Editing a nanobody against a Brachybacterium DUF2249 protein

The target is a DUF2249 domain-containing protein from Brachybacterium.

Target sequence: MTQDLPFPGQPSQGGHQCGCDEHEADVPRLNASQIPHAIRHAAVFGALDAIRPGFAMDLVAPHDPKPLLAQAEERYAGAIDVRYLVSGPEEWVLRLTKTA

Starting nanobody, numbered sequentially like the target: QVQLQESGGGLVQAGGSLRLSCAASGRTISELYVGWFRQAPGKEREFVAAVTRFSGSTYYADSVKGRFTISRDNAKNTVFLQMNSLKPEDTAVYYCAGPRLGRSTVREEDLDYWGKGTQVTVSS

Backbone model:
Amino acid sequence: MTQDLPFPGQPSQGGHQCGCDEHEADVPRLNASQIPHAIRHAAVFGALDAIRPGFAMDLVAPHDPKPLLAQAEERYAGAIDVRYLVSGPEEWVLRLTKTA
Amino acid sequence: QVQLQESGGGLVQAGGSLRLSCAASGRTISELYVGWFRQAPGKEREFVAAVTRFSGSTYYADSVKGRFTISRDNAKNTVFLQMNSLKPEDTAVYYCAGPRLGRSTVREEDLDYWGKGTQVTVSS
């Protein structure tokens, strides 16, 4: 019996490994509140498109950006690890790591 | 490191219900893809149900569709599997598991986080 999970998905990409030494001062940070609302999602996706596999950016937002994260999950076929560094209530900081 | 722990298994009569819980430590459940798998004695482990991290999409094996419901409660840091209309063929050890961080497709060999399992026994 084949036991494939029905997740939206891509094959694993080489290049993600636990050996990456990420320093917080080196991780680019995008503050979503400084982007006009009308172009905010597109600007964030433009930044994520520029990130190579194995690398990350931090997203700063005034609220938990669930709609954006759902769109990113679909856009990148789930190849974004998301870690909440700060979980509100006044500021959210999320580390978004491209895994493929 | 991510650790997953199942609870809620037990013995139940056919037609009954159980609710399994999967709790996470090391990372919050909201950051993880989580699926349920089961293994009956002498059989290969099989997929049961899964839920996405953010969109809320759910997926079910054909054998459980309509009877089982997976849900996520991030406030409780838990994924639940509600199992209704249980049948003797649902008897198995149930595991919650998820793929390596940042992956969305899983083969069994690609699943990085497994719970210890919880026994579900359905008597006729």

All structures and binding effects described here are computed, not observed in experiments.

1. Problem: In the binder's CDR3 loop, Ser104 only grazes target Phe7 and Gly78. What does Ser104 to His do? Solution: The candidate underperforms in silico, so the starting sequence remains the working design. No reliable binding pose emerges, perhaps because this turn of the loop needs a small side chain.

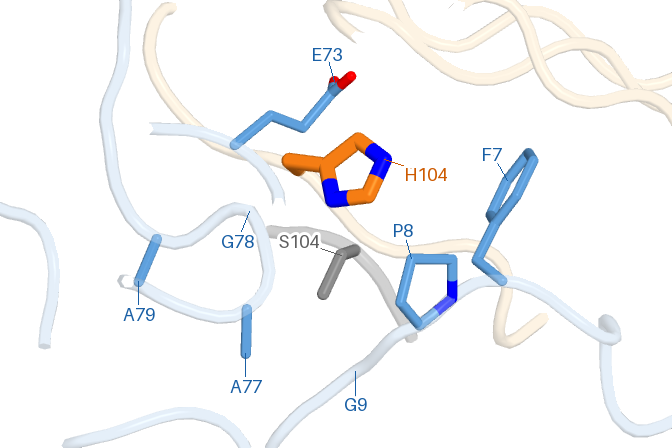
Ser104 to His is overlaid on the earlier pose near target Phe7 and Gly78, with the old side chain gray, the new one orange and target residues blue. Dashes in these pictures mark polar contacts in a single prediction; the text counts only contacts that most of the models share.

2. Problem: Binder Phe54, in CDR2, rests against target Leu69, Ala70 and Val82, and its backbone hydrogen-bonds to target Glu73. How does Phe54 to Pro fare alongside Ser104 to Asp? Solution: Predicted affinity falls sharply, and both edits are dropped. The complex cannot be modelled with confidence. Proline lacks both the aromatic ring and a backbone NH, though the aspartate may share the blame.

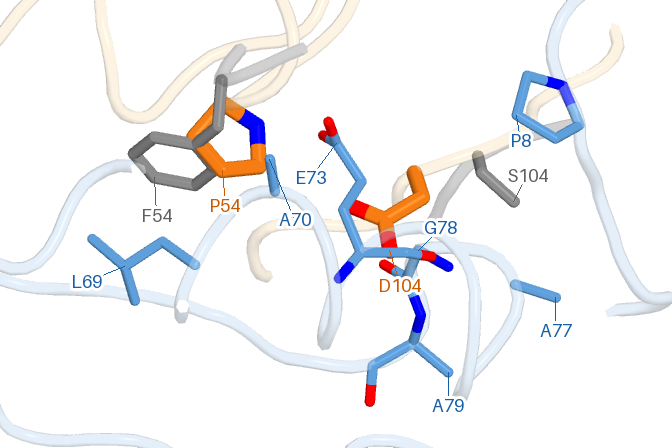
Phe54 to Pro and Ser104 to Asp are overlaid on the earlier pose near target Leu69, Glu73 and Gly78.

3. Problem: Binder Ser57, also in CDR2, has no lasting contact with the target. What follows from Ser57 to Arg? Solution: The edit is predicted to strengthen binding and enters the working design. Arg57 lies against Glu74 on the target's helix and forms a salt bridge with it, while binder Ser55 gains a hydrogen bond to the same glutamate. A long, positive side chain probably reaches an acid that serine could not.

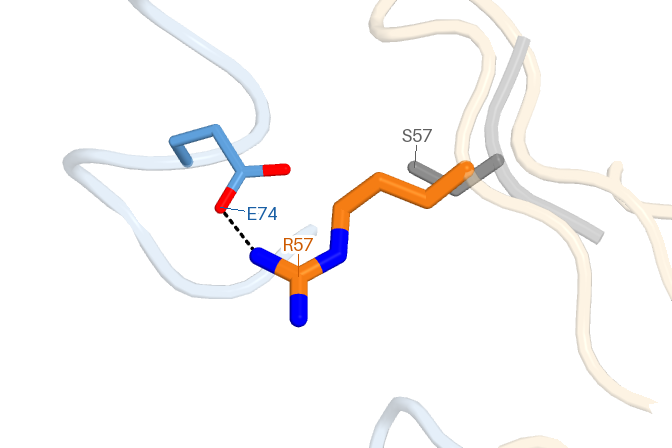
Ser57 to Arg is shown with target Glu74.

4. Problem: Binder Thr105, in CDR3, likewise makes no consistent target contact. What about Thr105 to His? Solution: The modelled interface deteriorates, and threonine stays. His105 hydrogen-bonds to the backbone of target Ala77 and touches target Gly78, while binder Arg27 loses contact with target Arg83. These changes do not clearly explain the result, but they show that added contacts need not help.

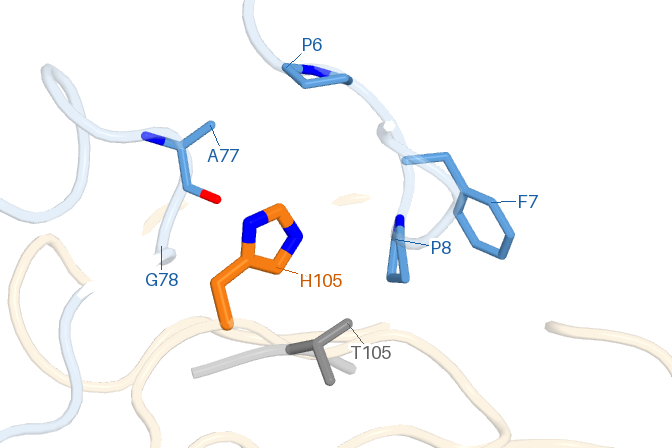
Thr105 to His is shown near target Ala77 and Gly78, with the old binder overlaid on the new pose.

5. Problem: In the working design, CDR2 residue Tyr59 leans on Pro6 in the target's N-terminal segment. What happens when Tyr59 to Phe removes its hydroxyl? Solution: Predicted affinity is essentially unchanged, and the edit is not adopted. The pose shifts and Phe59 holds no regular contact, suggesting that the contact with Pro6 contributes little.

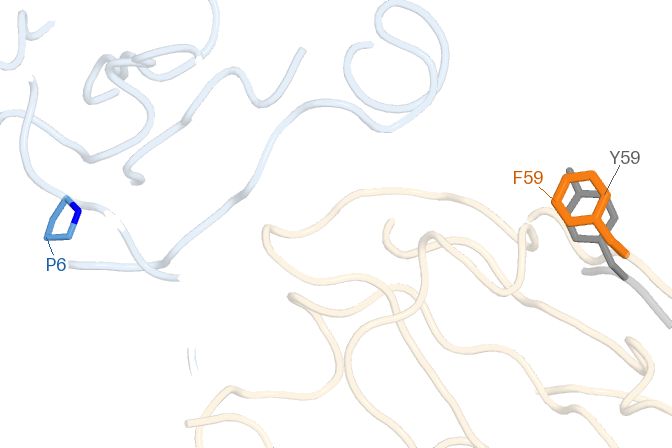
Tyr59 to Phe is shown with target Pro6.

6. Problem: In CDR3, binder Gly102 just brushes target Thr99, and binder Val106 now has no persistent contact. What comes of Gly102 to Val with Val106 to Ile? Solution: The pair is predicted to boost binding greatly, and both edits join the working design. In a shifted pose, Val102 touches target Phe7 and makes backbone hydrogen bonds to target Asp81 and Thr99. Ile106 nestles against target Leu5 and Phe7, pairing backbones with Leu5. Binder Tyr33 and Phe37 also engage the N-terminal segment, while binder Arg27 gives up its bonds to target Asp81 and Val82. Valine may stiffen the loop beside the target's strand, and isoleucine adds hydrophobic surface, but their contributions cannot be separated.

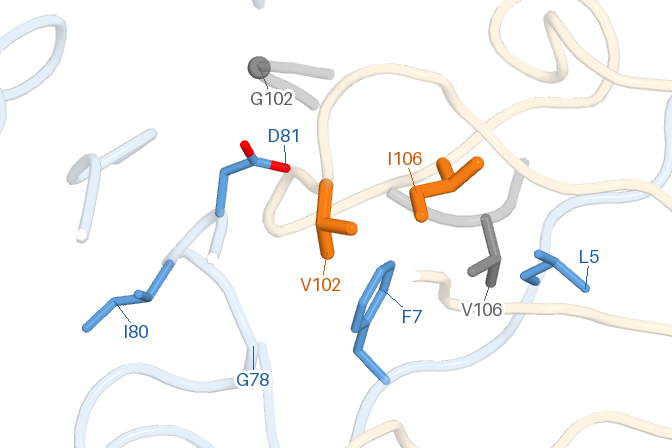
Gly102 to Val and Val106 to Ile are shown near target Leu5, Phe7 and Asp81, with the old binder overlaid on the new pose.

7. Problem: Binder Phe54 now covers target Leu69, Ala70, Glu73 and Val82, keeping its backbone bond to Glu73. What is the effect of Phe54 to Val alone? Solution: The candidate underperforms badly in silico and is discarded. It has no dependable pose. Valine is hydrophobic and keeps the backbone NH, so the likely problem is size: like proline, it cannot span the patch between the target's helix and strand.

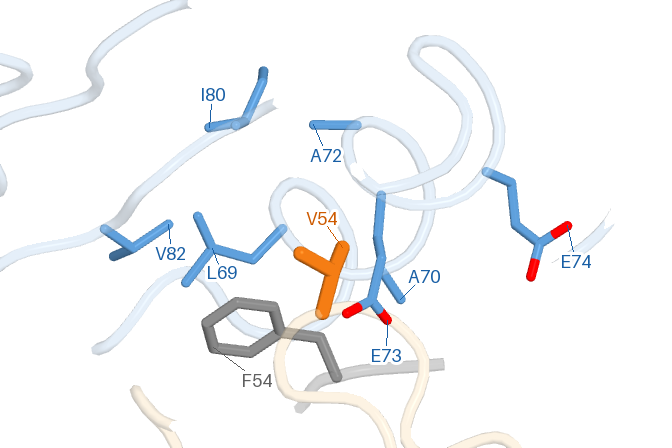
Phe54 to Val is overlaid on the earlier pose near target Leu69, Ala70, Glu73 and Val82.

8. Problem: Binder Ala50, in CDR2, skims target Leu5 and Pro6, while Arg103, in CDR3, skims target Gln10, Gly78, Ala79 and Thr99. How do Ala50 to Thr and Arg103 to Ser fare together? Solution: They are predicted to weaken binding severely, and neither is kept. The binder's placement becomes uncertain, which such light contacts do not explain.

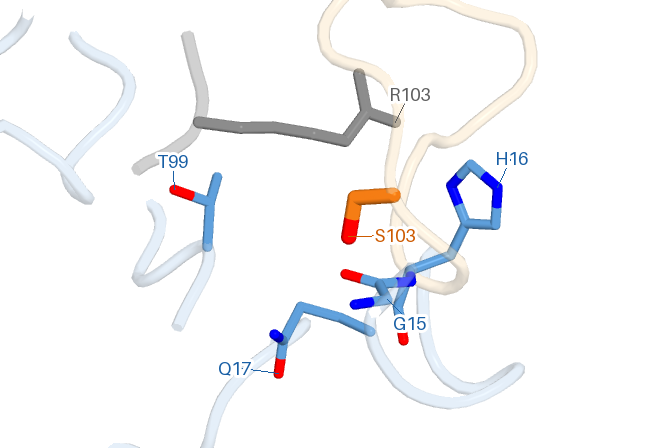
Arg103 to Ser is overlaid on the earlier pose near target Gly15, His16, Gln17 and Thr99.

9. Problem: Binder Thr105 lightly touches target Asp4, Gln10, Pro11 and Gln13, and binder Ile106 holds target Leu5 and Phe7. What results from Thr105 to Val with Ile106 to Thr? Solution: The modelled interface deteriorates markedly, so the working design stands. The pose moves, and neither new residue keeps a contact. Binder Tyr33 releases the target's N-terminal segment, although binder Arg27 recovers its bonds to target Asp81 and Val82. Polar threonine may suit Leu5 and Phe7 poorly, but the edit at 105 could matter too.

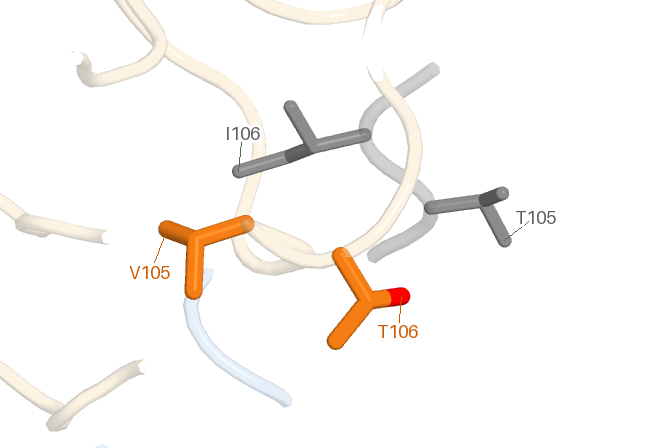
Thr105 to Val and Ile106 to Thr are shown with the old binder overlaid on the new pose and no target residue close enough to draw.

10. Problem: Binder Leu111, late in CDR3, sits against target Leu5. What does Leu111 to Pro bring? Solution: Predicted affinity drops steeply, and leucine is retained. No trustworthy pose is found. Proline shortens the hydrophobic side chain and restricts the backbone, so it may distort the loop as well as remove the contact.

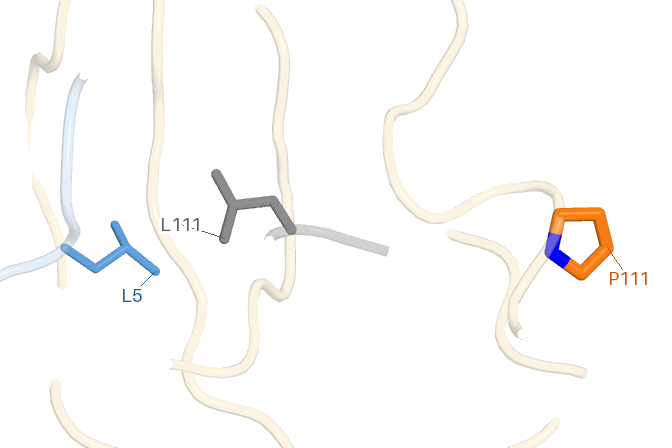
Leu111 to Pro is overlaid on the earlier pose beside target Leu5.

11. Problem: Binder Arg57 touches target Pro8 and salt-bridges to target Glu74, and the backbone of binder Ser104 hydrogen-bonds to target Gln10. What happens with Arg57 to Ser plus Ser104 to Val? Solution: The pair is predicted to diminish binding greatly and is set aside. The binding geometry is left unresolved. Losing the salt bridge plausibly hurts, given candidate 3, but the starting design held a pose with Ser57, so a bulkier residue at 104 may also be responsible.

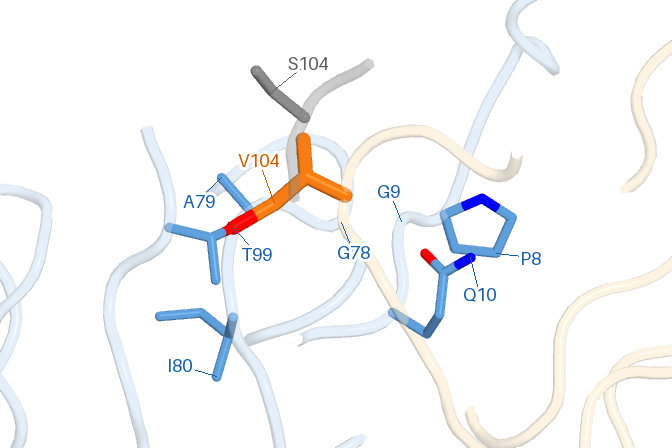
Ser104 to Val is shown near target Pro8, Gln10 and Gly78.

12. Problem: Binder Thr105 still has only glancing contacts with the target's N-terminal segment. How does Thr105 to Trp compare? Solution: This candidate underperforms in silico by a wide margin and is not kept. The pose changes, Trp105 finds no stable partner, and binder Tyr33 loses target Leu5, Pro6 and Phe7. Together with the histidine result, this suggests that large rings disturb how the loop sits.

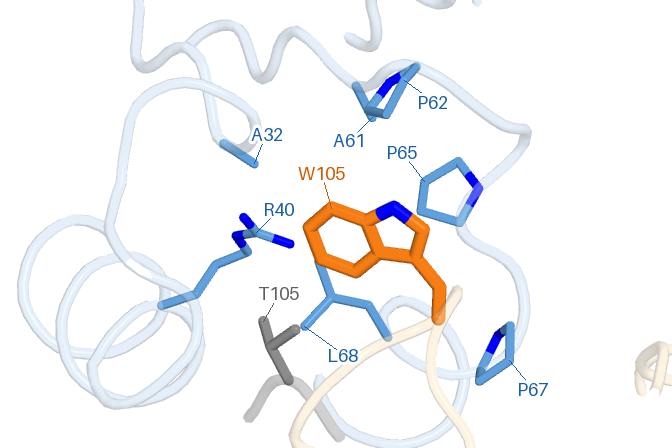
Thr105 to Trp is shown near target Arg40, Pro62 and Pro65, with the old binder overlaid on the new pose.

13. Problem: Binder Tyr59 now lies along target Pro6, Phe7 and Pro8, and Leu101, in CDR3, meets target Asp81 and Thr99. What do Tyr59 to Asp and Leu101 to Val do together? Solution: Predicted affinity rises, and both edits are carried into the working design. The pose shifts, with Val101 still against Asp81 and Asp59 making no sustained contact. Binder Thr52 and Ser55 gain packing on target Glu73 and Ala70, respectively, while binder Tyr33 leaves the N-terminal segment. A closer fit to the helix may outweigh that loss, though neither edit can be credited alone. Tyr33 also lets go in candidates 9 and 12, so its contacts alone do not account for those outcomes.

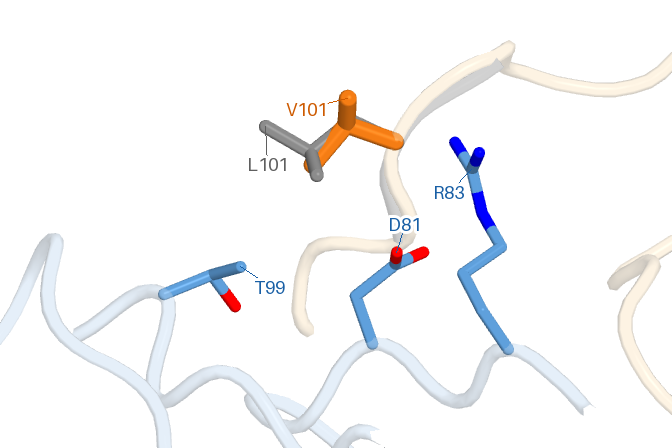
Leu101 to Val is shown near target Asp81, Arg83 and Thr99.

14. Problem: Binder Arg27, in CDR1, presses against target Arg83 despite their like charges, and the backbone of binder Val102 bonds to target Asp81 and Thr99. What follows from Arg27 to Tyr with Val102 to Met? Solution: Binding is predicted to weaken substantially, and both edits are rejected. No convincing pose remains. Any relief of charge repulsion is not enough, and flexible methionine may support the backbone bonds less well than valine, although either edit could be the cause.

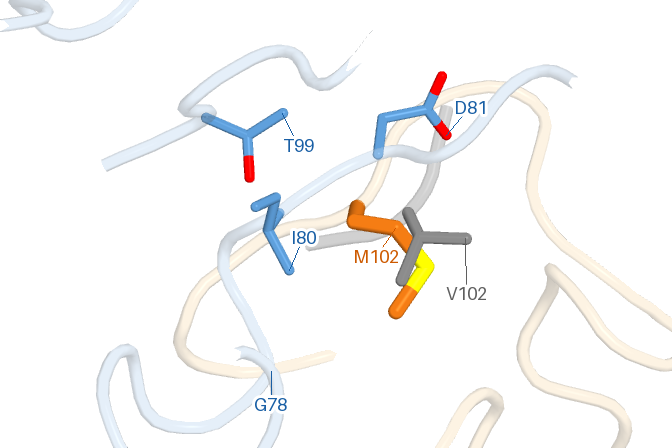
Val102 to Met is overlaid on the earlier pose near target Ile80, Asp81 and Thr99.

15. Problem: Binder Ser55 fits against target Ala70 and Glu74 and hydrogen-bonds to target Glu73 and Glu74, while binder Arg103 grazes target Gly78, Ala79 and Thr99. How do Ser55 to Val and Arg103 to Lys fare? Solution: The modelled interface deteriorates severely, leaving the working design as it was. The pose is too uncertain to read contacts from. Valine has no hydroxyl to offer the glutamates, a plausible cause, though the lysine's effect is not isolated.

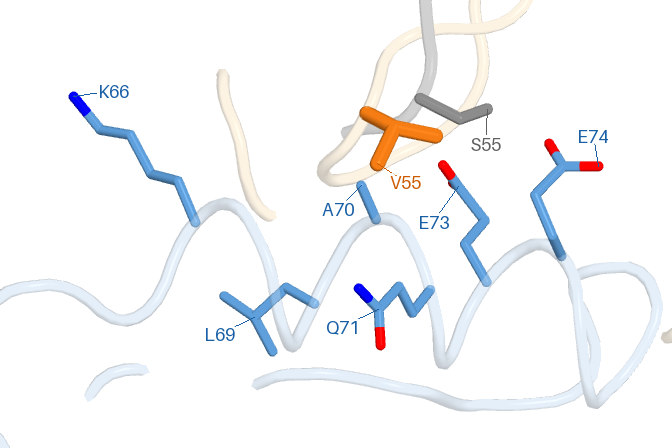
Ser55 to Val is overlaid on the earlier pose near target Ala70, Glu73 and Glu74.

16. Problem: From those same contacts, what happens with Ser55 to Gly and Arg103 to Val? Solution: Predicted affinity falls a long way, and neither edit survives. The binder again lacks a credible placement. Glycine cannot crowd the helix, so the missing hydroxyl would explain both results at 55 better than bulk would. Both candidates, however, also remove Arg103.

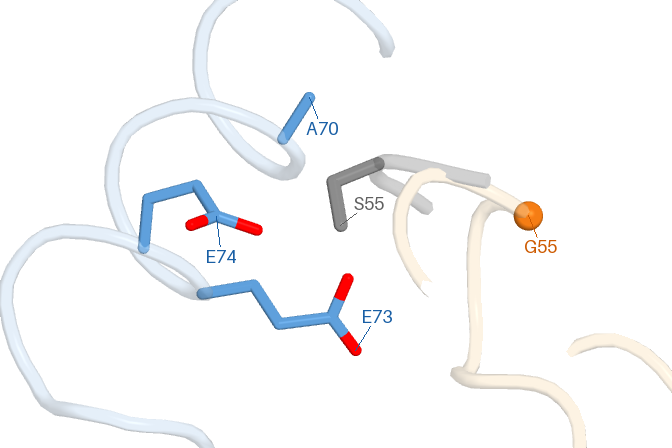
Ser55 to Gly is overlaid on the earlier pose near target Ala70, Glu73 and Glu74.

17. Problem: Binder Arg53, in CDR2, makes a salt bridge and a backbone hydrogen bond with target Glu73, and also bonds to the backbones of target Gly78 and Ile80. What comes of Arg53 to Asn with Arg103 to Lys? Solution: The edits are predicted to diminish binding sharply and are dropped. No pose can be assigned reliably. Short, neutral asparagine probably cannot replace arginine's network, but the lysine again complicates the reading.

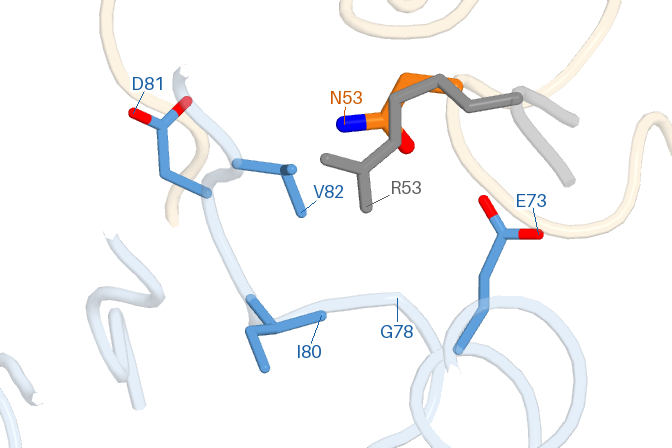
Arg53 to Asn is overlaid on the earlier pose near target Glu73, Gly78 and Ile80.

The best design overall is candidate 13, which carries Ser57 to Arg, Tyr59 to Asp, Leu101 to Val, Gly102 to Val and Val106 to Ile. It far outperforms the starting nanobody in silico, and its interface is predicted with confidence.

Final sequence: QVQLQESGGGLVQAGGSLRLSCAASGRTISELYVGWFRQAPGKEREFVAAVTRFSGRTDYADSVKGRFTISRDNAKNTVFLQMNSLKPEDTAVYYCAGPRVVRSTIREEDLDYWGKGTQVTVSS

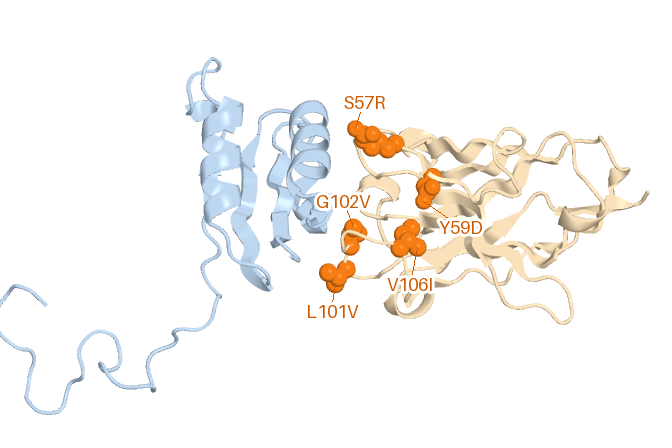
The final complex shows the target in pale blue and the binder in pale orange, with side chains that differ from the start as orange spheres.

Against this target, the predictions favor a CDR2 that matches the helix's mixed hydrophobic and acidic face. The clearest preferences are a large aromatic side chain at binder position 54, covering target Leu69, Ala70 and Val82, and arginine at 57, reaching target Glu74. Paired edits also point to keeping binder Arg53 for target Glu73 and the small hydroxyl of binder Ser55 for both glutamates.

Along the target's strand, the favored CDR3 has compact valines at 101 and 102, with backbone bonds from binder Val102 to target Asp81 and Thr99 and from binder Arg100 to target Arg83. In CDR1, binder Arg27, Ser30 and Glu31 together cover target Val82 to Tyr84. Contacts with the target's N-terminal segment vary with the pose and are absent from the final interface, so they look like a poor foundation.

The predictions argue against shrinking binder Phe54 or placing histidine at 104, large rings at 105 or proline at 111. Replacing binder Arg103 also looks risky despite its light contacts: every candidate that does so loses a reliable pose, though each carries a second edit.